# Walking an antibody Fv across a Vibrio monooxygenase, one mutant at a time

Target, an antibiotic biosynthesis monooxygenase from Vibrio: MTTLYVTAGLVLSSERPRQEVLAAMRQLTQATLTEPGCVSFEFLAHHADPSRFTLWERWDSEAALDAHYHKAHTRAYLSQGWTRIESLHKHYSLTSPEA

Starting Fv, heavy chain then light chain: VH: QVQLKESGPGLVQPSQTLSLTCTVSGFSLTSYGVNWVRQATGRGLEWMGGVQLDGSTGYNSALKSRLTITRDTSKSQVFLKMHSLQSEDTATYYCARAELMLSPYFQRFDAWGQGTTVTVSS VL: DIQMTQSPASLSASLGETVTIECRASEDDGAFVAWYQQKPGKSPQLLIYNDKILHTGVPSRFSGSGSGTQYSLKINSLQSEDVASYFCQHASHKTTTFGGGTKLELK

Co-folded model of the target and the binder:
Amino acid sequence: MTTLYVTAGLVLSSERPRQEVLAAMRQLTQATLTEPGCVSFEFLAHHADPSRFTLWERWDSEAALDAHYHKAHTRAYLSQGWTRIESLHKHYSLTSPEA
Amino acid sequence: QVQLKESGPGLVQPSQTLSLTCTVSGFSLTSYGVNWVRQATGRGLEWMGGVQLDGSTGYNSALKSRLTITRDTSKSQVFLKMHSLQSEDTATYYCARAELMLSPYFQRFDAWGQGTTVTVSS
Amino acid sequence: DIQMTQSPASLSASLGETVTIECRASEDDGAFVAWYQQKPGKSPQLLIYNDKILHTGVPSRFSGSGSGTQYSLKINSLQSEDVASYFCQHASHKTTTFGGGTKLELK
């Protein structure tokens, strides 16, 4: 099995206070880390731009990631329009058994 | 300026293969997906299929057996090939850019081409 | 595949009225609904995504609501530029499906 790495570039897309978006990100993170097949899931704030974030994810499989998109906590986050994607990339590690 | 433009033959014969090109500008095919949607005159919209930013594809199950969508990211082009055309394939064909929220499955078509009309007649 | 049943197929209304267009998904698979406007002779344009979020530049007189299998688009205070066909869209993890459309005309 090959770990799936996902990197997403995000930008704030809500007029609500940034602190509310951060709280939503923390709630999504805590719930997502309990999902089967979630290896890691972390929002990272950018040094130079407080409106931008990077989301680092690792999943056991494409199927685990697909299931994540349909979880209630993921839908709750998406329904509020907190952020939008500026970039999305899927990777395998160069040191992965996949090589 | 985001733009999509469909091109291809306007008239084709039954049983032939349709080949359409969507040429895009103002965005990268590695950052956005592109989908094909068709509309018969006076009718609704029918999603045909698309290619995502990571190169993966999805197809309408009713068309999947005769439909192939590919892309050339270096030329900013997305291609549609559909075999075994019939008269009910007469429609305007659109390509549309897919913008993503957190998931490639929750896509929205935020920019559309002008469409190209394809008539299938003997 | 998810089926989207959209109603009514056509609708006549007067300027300033509030109109509602409905969509029903054949099942709830956890996906979102989007709405598109297509003016006569033009390409579709995105109005609403993720059930209720207005796309950039869309007037606030448009609103979306719904959950599960039942969704609606509401137009408050109808304007003449709102004469168009409206389509709902349901995305699943494998496919996306449009509703049959609603043609909106002025009385």

The region in question combines helical residues (Leu28, Asp66, Tyr69, His70, Arg75 and Tyr77 to Gln80), strand residues (Ala8, Leu10, Phe43, Leu55, Thr83 to Leu88 and Lys90) and the loop residues Ser13 and Gly81. It offers greasy patches alongside charged groups and exposed backbone.

Everything below, structures and outcomes alike, is computer prediction; nothing here has been tested in an assay. Binder residues are labelled heavy or light and numbered sequentially along each chain, not by an antibody scheme. Each mutant is compared with the incumbent, the best design up to that point.

## Heavy Leu100→Ser + light Ile53→Arg

Heavy 100 sits in CDR-H3 and light 53 in CDR-L2. The starting Fv has no reliably modelled placement on the target, so the old contacts of Leu100 and Ile53 can't be described.

The modelled interaction gets much stronger, and both mutations carry forward. Heavy Ser100 now shares a backbone-to-backbone hydrogen bond with target Ile85, and light Arg53 lies against target Gln80. Arginine's long polar side chain plausibly suits glutamine, but the mutations arrive together and the credit can't be divided.

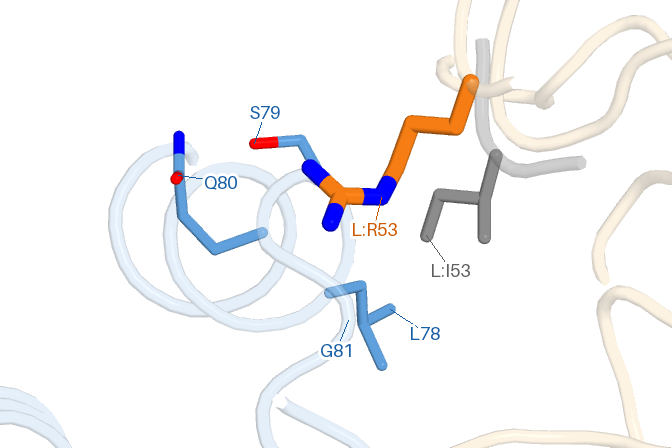
Light Ile53→Arg near target Leu78, Ser79, Gln80 and Gly81, with the old side chain gray, the new one orange and the target's residues blue. The close-ups each come from a single predicted structure, whose polar contacts are dashed; a bond that most other predictions lack is treated as absent in the text.

## Heavy Met101→Val + light Phe32→Tyr

Heavy Met101, in CDR-H3, rests on target Leu78 and makes a backbone hydrogen bond to target Thr83. Light Phe32, in CDR-L1, covers target Arg75, Leu78 and Ser79.

This mutant is expected to be a much weaker binder, so the incumbent stays. The model no longer gives a trustworthy placement, leaving no new contacts to read. Valine is shorter than methionine, which may matter, but the tyrosine could equally be at fault.

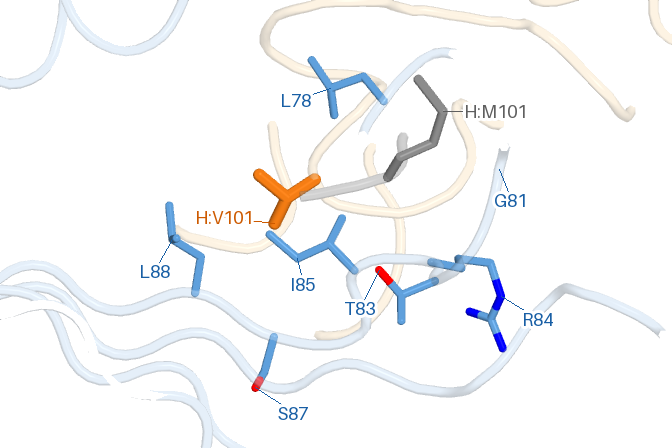
Heavy Met101→Val laid onto the earlier design's pose, with target Leu78, Thr83 and Ile85 among the residues drawn.

## Heavy Leu102→Ile + light Gly30→Thr

Heavy Leu102, in CDR-H3, reaches into a greasy pocket formed by target Leu10, Phe43, Leu55, Tyr77 and Leu78. Light Gly30, in CDR-L1, makes a backbone hydrogen bond to target Arg75.

The modelled interface deteriorates, and neither mutation is kept. Heavy Ile102 touches only target Tyr77 and Leu78, while light Thr30 merely grazes target Tyr69, His70 and Arg75. Light His93 and Lys94 also lose their contacts with target Asp66, including the lysine's salt bridge. Isoleucine branches closer to the backbone than leucine, so it may fill the pocket less well, though the threonine may contribute to the loss.

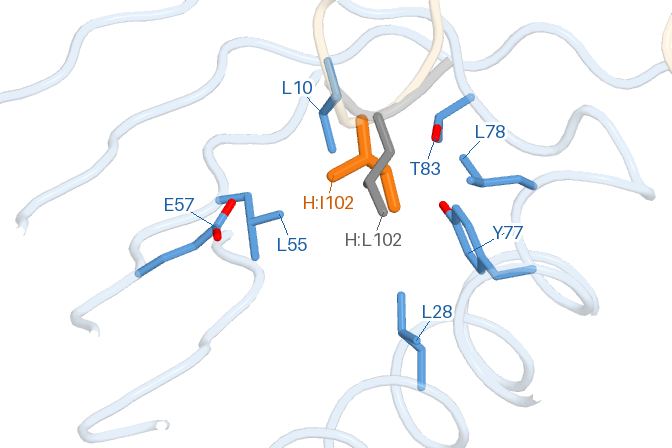
Heavy Leu102→Ile near target Leu10, Leu55, Tyr77 and Leu78.

## Heavy Met101→His

This mutation returns to heavy Met101 on its own, with the same starting contacts: target Leu78 under the side chain and target Thr83 held by the backbone.

It is computed to be strongly unfavorable, and methionine remains. The model again finds no dependable placement. A likely factor is that histidine, being more polar, is a poorer partner for Leu78.

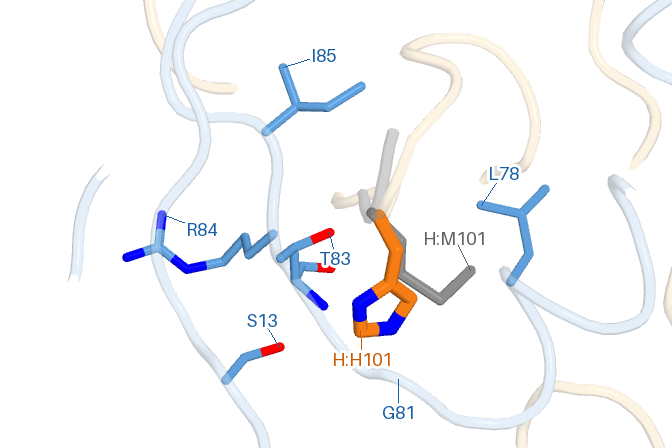
Heavy Met101→His near target Leu78, Gly81, Thr83 and Ile85.

## Heavy Leu102→Phe

Heavy Leu102 still occupies the pocket of target Leu10, Phe43, Leu55, Tyr77 and Leu78. Phenylalanine is also hydrophobic, but bulkier.

The modelled interaction gets much weaker, so leucine stays. Curiously, heavy Phe102 keeps all the old neighbors and adds target Leu28 and Phe41. The contact pattern therefore doesn't explain the loss; the larger ring may be crowding the pocket.

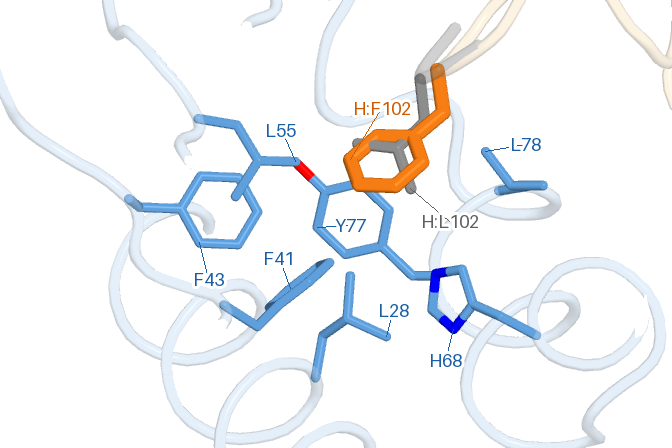
Heavy Leu102→Phe near target Leu28, Phe41, Phe43, Leu55 and Leu78.

## Heavy Tyr105→Arg

Heavy Tyr105, farther along CDR-H3, lies against target Tyr69. Arginine replaces its aromatic ring with a long, positively charged chain.

This is expected to be a far weaker binder than the incumbent, which is unchanged. No reliable placement survives for heavy Arg105. Losing the ring that meets Tyr69 is the probable reason.

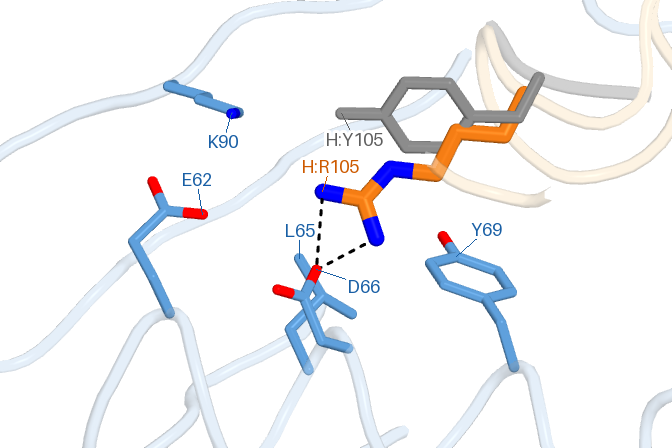
Heavy Tyr105→Arg near target Glu62, Asp66, Tyr69 and Lys90.

## Light Ala31→Gly

Light Ala31, in CDR-L1, only skims target Arg75. The mutation removes nothing more than a methyl group.

The modelled interface improves, and light Gly31 joins the incumbent. Its backbone now forms a hydrogen bond to Arg75. Without a side chain, the loop may be freer to settle close to that arginine.

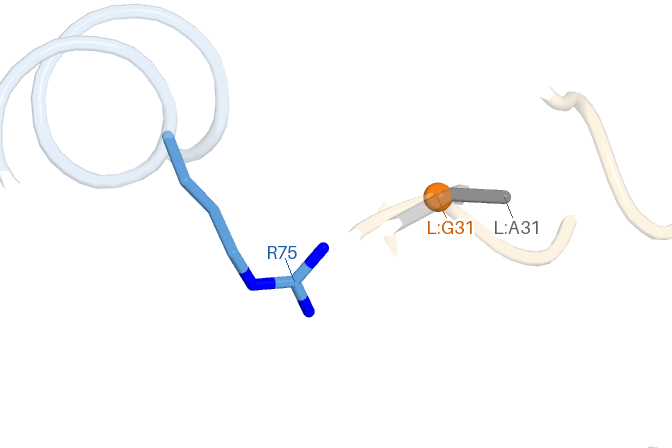
Light Ala31→Gly beside target Arg75.

## Heavy Met101→His + heavy Ser103→Asn

In the updated incumbent, heavy Met101 touches target Leu78, makes a backbone hydrogen bond to target Thr83 and shares a backbone-to-backbone one with target Ile85. Heavy Ser103, also in CDR-H3, rests on target Tyr69.

The modelled interaction gets much weaker, and both mutations are dropped. Neither new residue has a dependable placement. Histidine also fares badly alone on the earlier incumbent, but the asparagine's share can't be isolated.

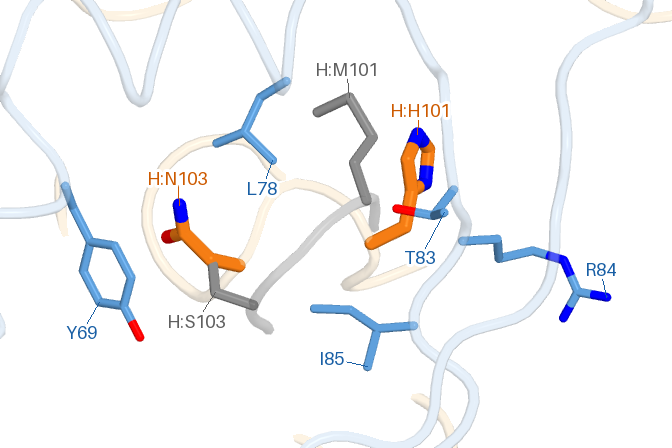
Heavy Met101→His and heavy Ser103→Asn near target Tyr69, Leu78, Thr83 and Ile85.

## Heavy Glu99→Val + heavy Met101→His + light Lys52→Asp

Heavy Glu99, in CDR-H3, forms a salt bridge with target Arg84 and lies against it. Heavy Met101 has the contacts just described. Light Lys52, in CDR-L2, has no lasting contact with the target.

This combination is computed to be favorable, and all three mutations carry forward. Heavy Val99 still touches Arg84, without the salt bridge. Heavy His101 keeps both backbone hydrogen bonds, moves against target Gly81, and adds a side-chain hydrogen bond to the backbone of Thr83. Light Asp52 remains without lasting contact, while light His93 gains a hydrogen bond to target His70. Histidine's polar ring plausibly suits the exposed Thr83 backbone, but only in this company; which partner makes it tolerable is unresolved.

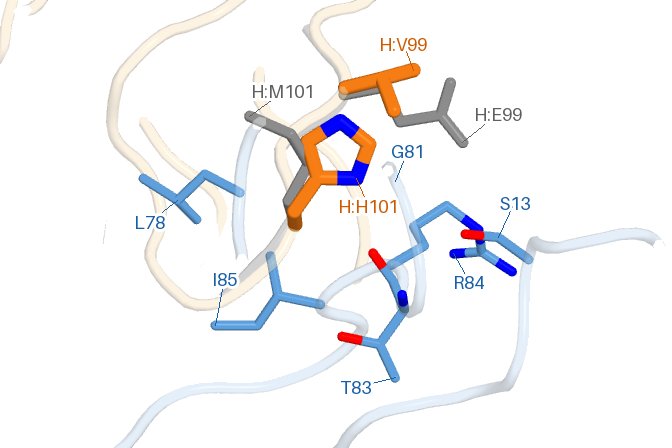
Heavy Met101→His and heavy Glu99→Val near target Gly81, Thr83, Arg84 and Ile85.

## Heavy Asp54→Met + heavy His101→Val

Heavy Asp54, in CDR-H2, lies against target Leu88. Heavy His101 now contacts Gly81 and hydrogen-bonds with Thr83 and Ile85, as above.

The mutant is expected to be a much weaker binder, and the incumbent holds. Heavy Met54 still covers Leu88. Heavy Val101 touches target Tyr77, Leu78 and Gly81 and keeps the backbone hydrogen bond to Thr83, but loses the side-chain one and the link with Ile85. The salt bridge between light Asp51 and target Arg75 also goes. Valine can't replace histidine's side-chain hydrogen bond, a likely part of the loss, though the Asp54 mutation isn't excluded.

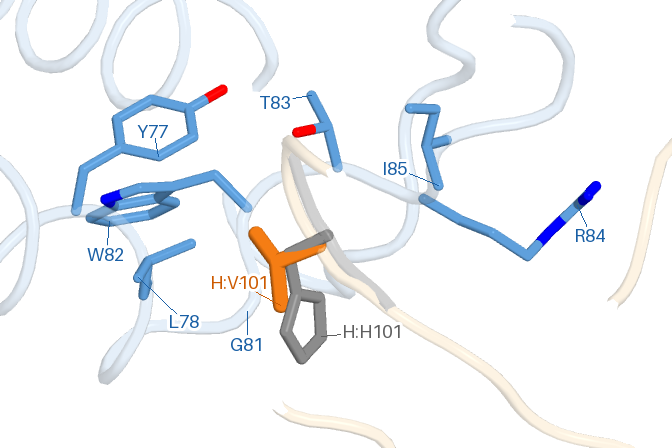
Heavy His101→Val near target Tyr77, Leu78, Gly81, Thr83 and Ile85.

## Heavy Ser31→Arg + heavy Ser103→Arg + heavy Phe106→Tyr

Heavy Ser31, in CDR-H1, touches target Glu86 and hydrogen-bonds to its backbone through the side chain. Heavy Ser103 lies on target Tyr69, and heavy Phe106, in CDR-H3, covers target Tyr69 and Leu78.

The modelled interface deteriorates badly, so none of the three is kept. There are gains: heavy Arg31 forms a salt bridge with Glu86, and heavy Arg103 forms one with target Glu57 while touching Tyr69 and Leu88. Heavy Tyr106 keeps its old neighbors. Against that, heavy Leu53 leaves Glu86, heavy Asp54 leaves Leu88, and heavy His101 loses its backbone bond to Thr83. Arg31 also sits near target Arg52, where like charges may repel.

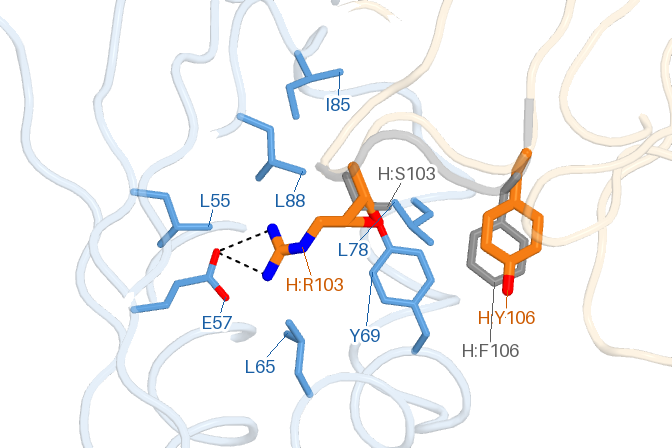
Heavy Ser103→Arg and heavy Phe106→Tyr near target Glu57, Tyr69, Leu78 and Leu88.

## Heavy Ser31→His + heavy Tyr32→Asn + heavy Ser103→Arg

Heavy Ser31 and Ser103 start from the same contacts with Glu86 and Tyr69. Heavy Tyr32, in CDR-H1, lies against target Arg84 and hydrogen-bonds to it.

This trio is computed to be strongly unfavorable, leaving the incumbent in place. Heavy His31 touches Glu86 without the hydrogen bond, and heavy Asn32 has no lasting contact. Heavy Arg103 again reaches Glu57, Tyr69 and Leu88, yet heavy Leu102 leaves target Leu55 and light Lys94 loses its salt bridge with Asp66. Asparagine is smaller than tyrosine and lacks its ring, which probably explains the lost grip on Arg84.

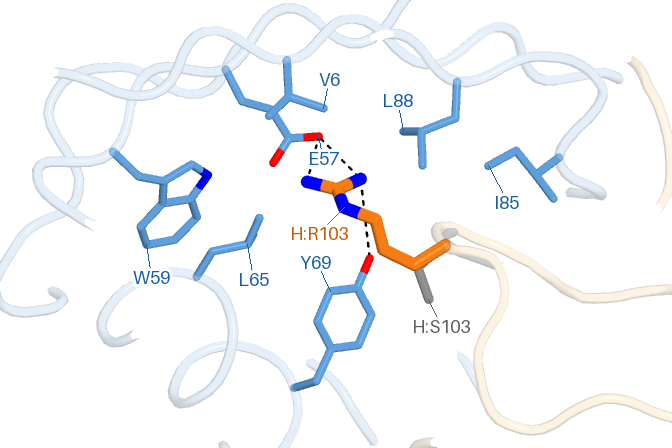
Heavy Ser103→Arg near target Glu57, Trp59, Tyr69 and Leu88.

## Heavy Ser103→Arg + heavy Tyr105→Thr

Both heavy Ser103 and heavy Tyr105 rest on target Tyr69 in the incumbent.

The modelled interaction gets much weaker, and both mutations are discarded. Heavy Arg103 makes its salt bridge with Glu57 and still touches Tyr69, but heavy Thr105 hardly meets that tyrosine. On the light chain, His93 loses its contacts with Asp66 and its hydrogen bond to His70, and Lys94 loses its salt bridge. Threonine has no aromatic ring to offer Tyr69, a plausible contributor.

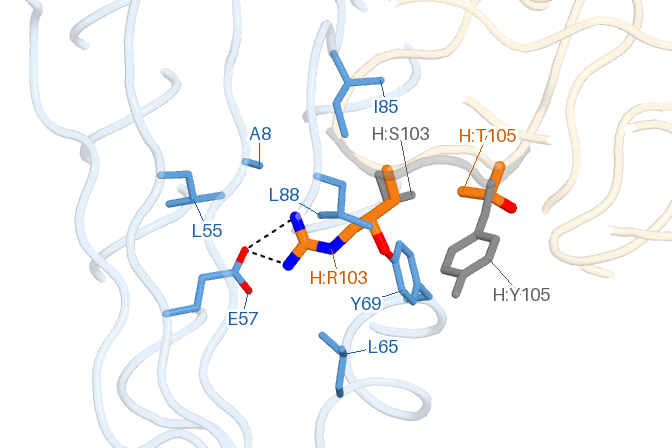
Heavy Ser103→Arg and heavy Tyr105→Thr near target Glu57, Tyr69 and Leu88.

## Heavy Pro104→Gly + heavy Tyr105→Ser + light Gly31→Asn

Heavy Pro104, in CDR-H3, covers target Leu88, and heavy Tyr105 covers Tyr69. Light Gly31 makes its backbone hydrogen bond to Arg75.

The mutant is expected to be a far weaker binder, and all three positions revert. Light Asn31 keeps the bond to Arg75, but heavy Gly104 and Ser105 make only slight contact with Leu88 and Tyr69. Heavy Leu53 gains Leu88 and heavy Ser103 gains a hydrogen bond to Tyr69, while contacts with Glu86 and Gly81 are lost. The smaller heavy-chain residues probably cover less surface.

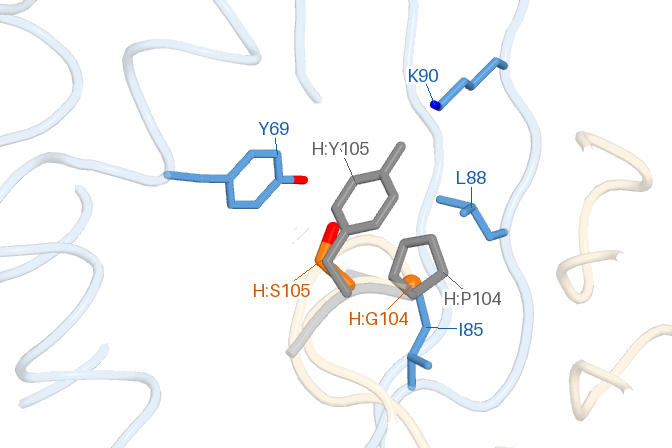
Heavy Pro104→Gly and heavy Tyr105→Ser near target Tyr69, Ile85, Leu88 and Lys90.

## Heavy Tyr105→Met

Here heavy Tyr105 changes alone, from an aromatic ring on Tyr69 to a flexible, greasy chain.

The modelled interface deteriorates sharply, and tyrosine stays. Heavy Met105 has no lasting contact with the target. Heavy Leu53 gains Leu88 and heavy His101 gains Leu78, but heavy Ser31 leaves Glu86, and His101 loses Gly81 and its backbone bond to Thr83. Hydrophobicity alone apparently doesn't replace the ring.

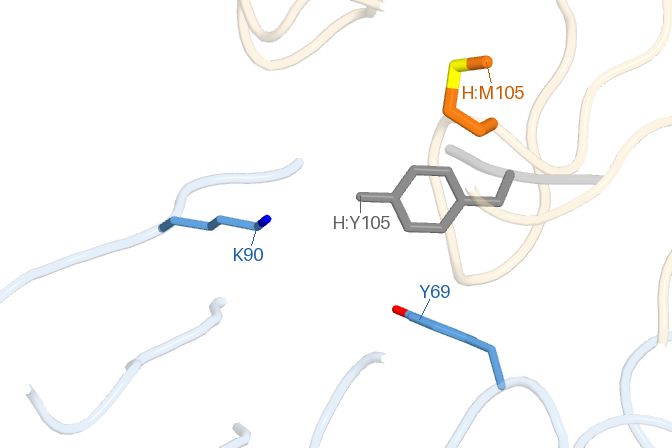
Heavy Tyr105→Met near target Tyr69 and Lys90.

## Heavy Leu53→Phe

Heavy Leu53, in CDR-H2, lies across target Ile85, Glu86 and Ser87. Phenylalanine brings a larger, more rigid side chain.

This mutation is computed to be strongly unfavorable, so leucine remains. The model loses a reliable placement, and no contacts show why; excess bulk is a reasonable guess.

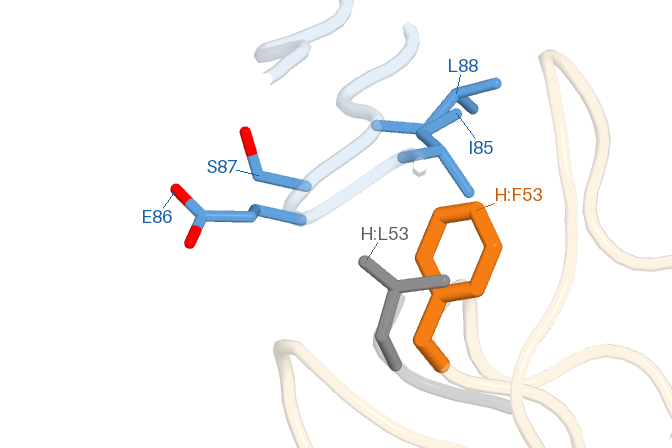
Heavy Leu53→Phe near target Ile85, Glu86, Ser87 and Leu88.

## The resulting design

The best design is the incumbent formed with heavy Val99, heavy His101 and light Asp52, which also carries heavy Ser100, light Arg53 and light Gly31. It is predicted to bind far more strongly than the starting Fv.

Final Fv, heavy chain then light chain: VH: QVQLKESGPGLVQPSQTLSLTCTVSGFSLTSYGVNWVRQATGRGLEWMGGVQLDGSTGYNSALKSRLTITRDTSKSQVFLKMHSLQSEDTATYYCARAVSHLSPYFQRFDAWGQGTTVTVSS VL: DIQMTQSPASLSASLGETVTIECRASEDDGGFVAWYQQKPGKSPQLLIYNDDRLHTGVPSRFSGSGSGTQYSLKINSLQSEDVASYFCQHASHKTTTFGGGTKLELK

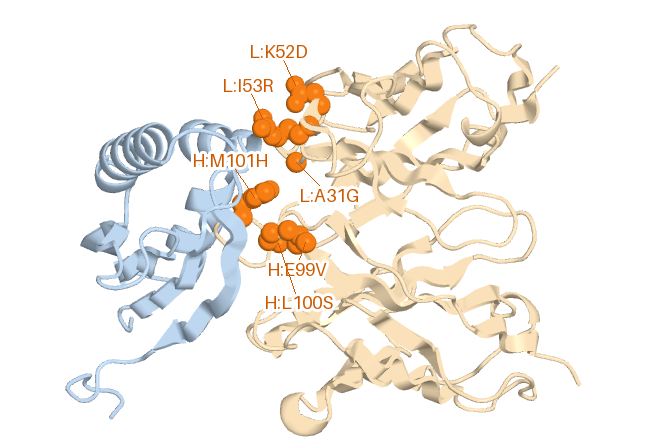
The whole final complex, with the target pale blue, the binder pale orange and the side chains that differ from the start shown as orange spheres.

## What this target wants from a binder

The predictions favor a CDR-H3 that fills the greasy pocket with leucine at heavy 102. Phenylalanine fails there alone, and isoleucine fails alongside another mutation. At heavy 105 they favor tyrosine against target Tyr69: arginine and methionine each fail alone, and threonine and serine fail in combinations.

Heavy 101 depends on context. Histidine fails alone on an early incumbent but succeeds with Val99 and Asp52 after light Gly31 is in place, so it is best treated as part of a set. Valine there loses twice, both times with a companion mutation.

Around the edge, the predictions favor leucine at heavy 53, and small serine at heavy 31 and tyrosine at heavy 32 facing Glu86 and Arg84. The evidence at 31 and 32 comes only from combinations. Light Gly31 helps on its own beside Arg75, while light Asp51 and Lys94 supply salt bridges to Arg75 and Asp66.

What to avoid is extra bulk at heavy 53 and 102, and loss of the ring at heavy 105. Be wary, too, of arginine at heavy 103: it gains a salt bridge with Glu57 every time, yet every mutant carrying it is predicted to be much weaker, though it is never tried alone. A new charged contact isn't worth much if the rest of the interface slips.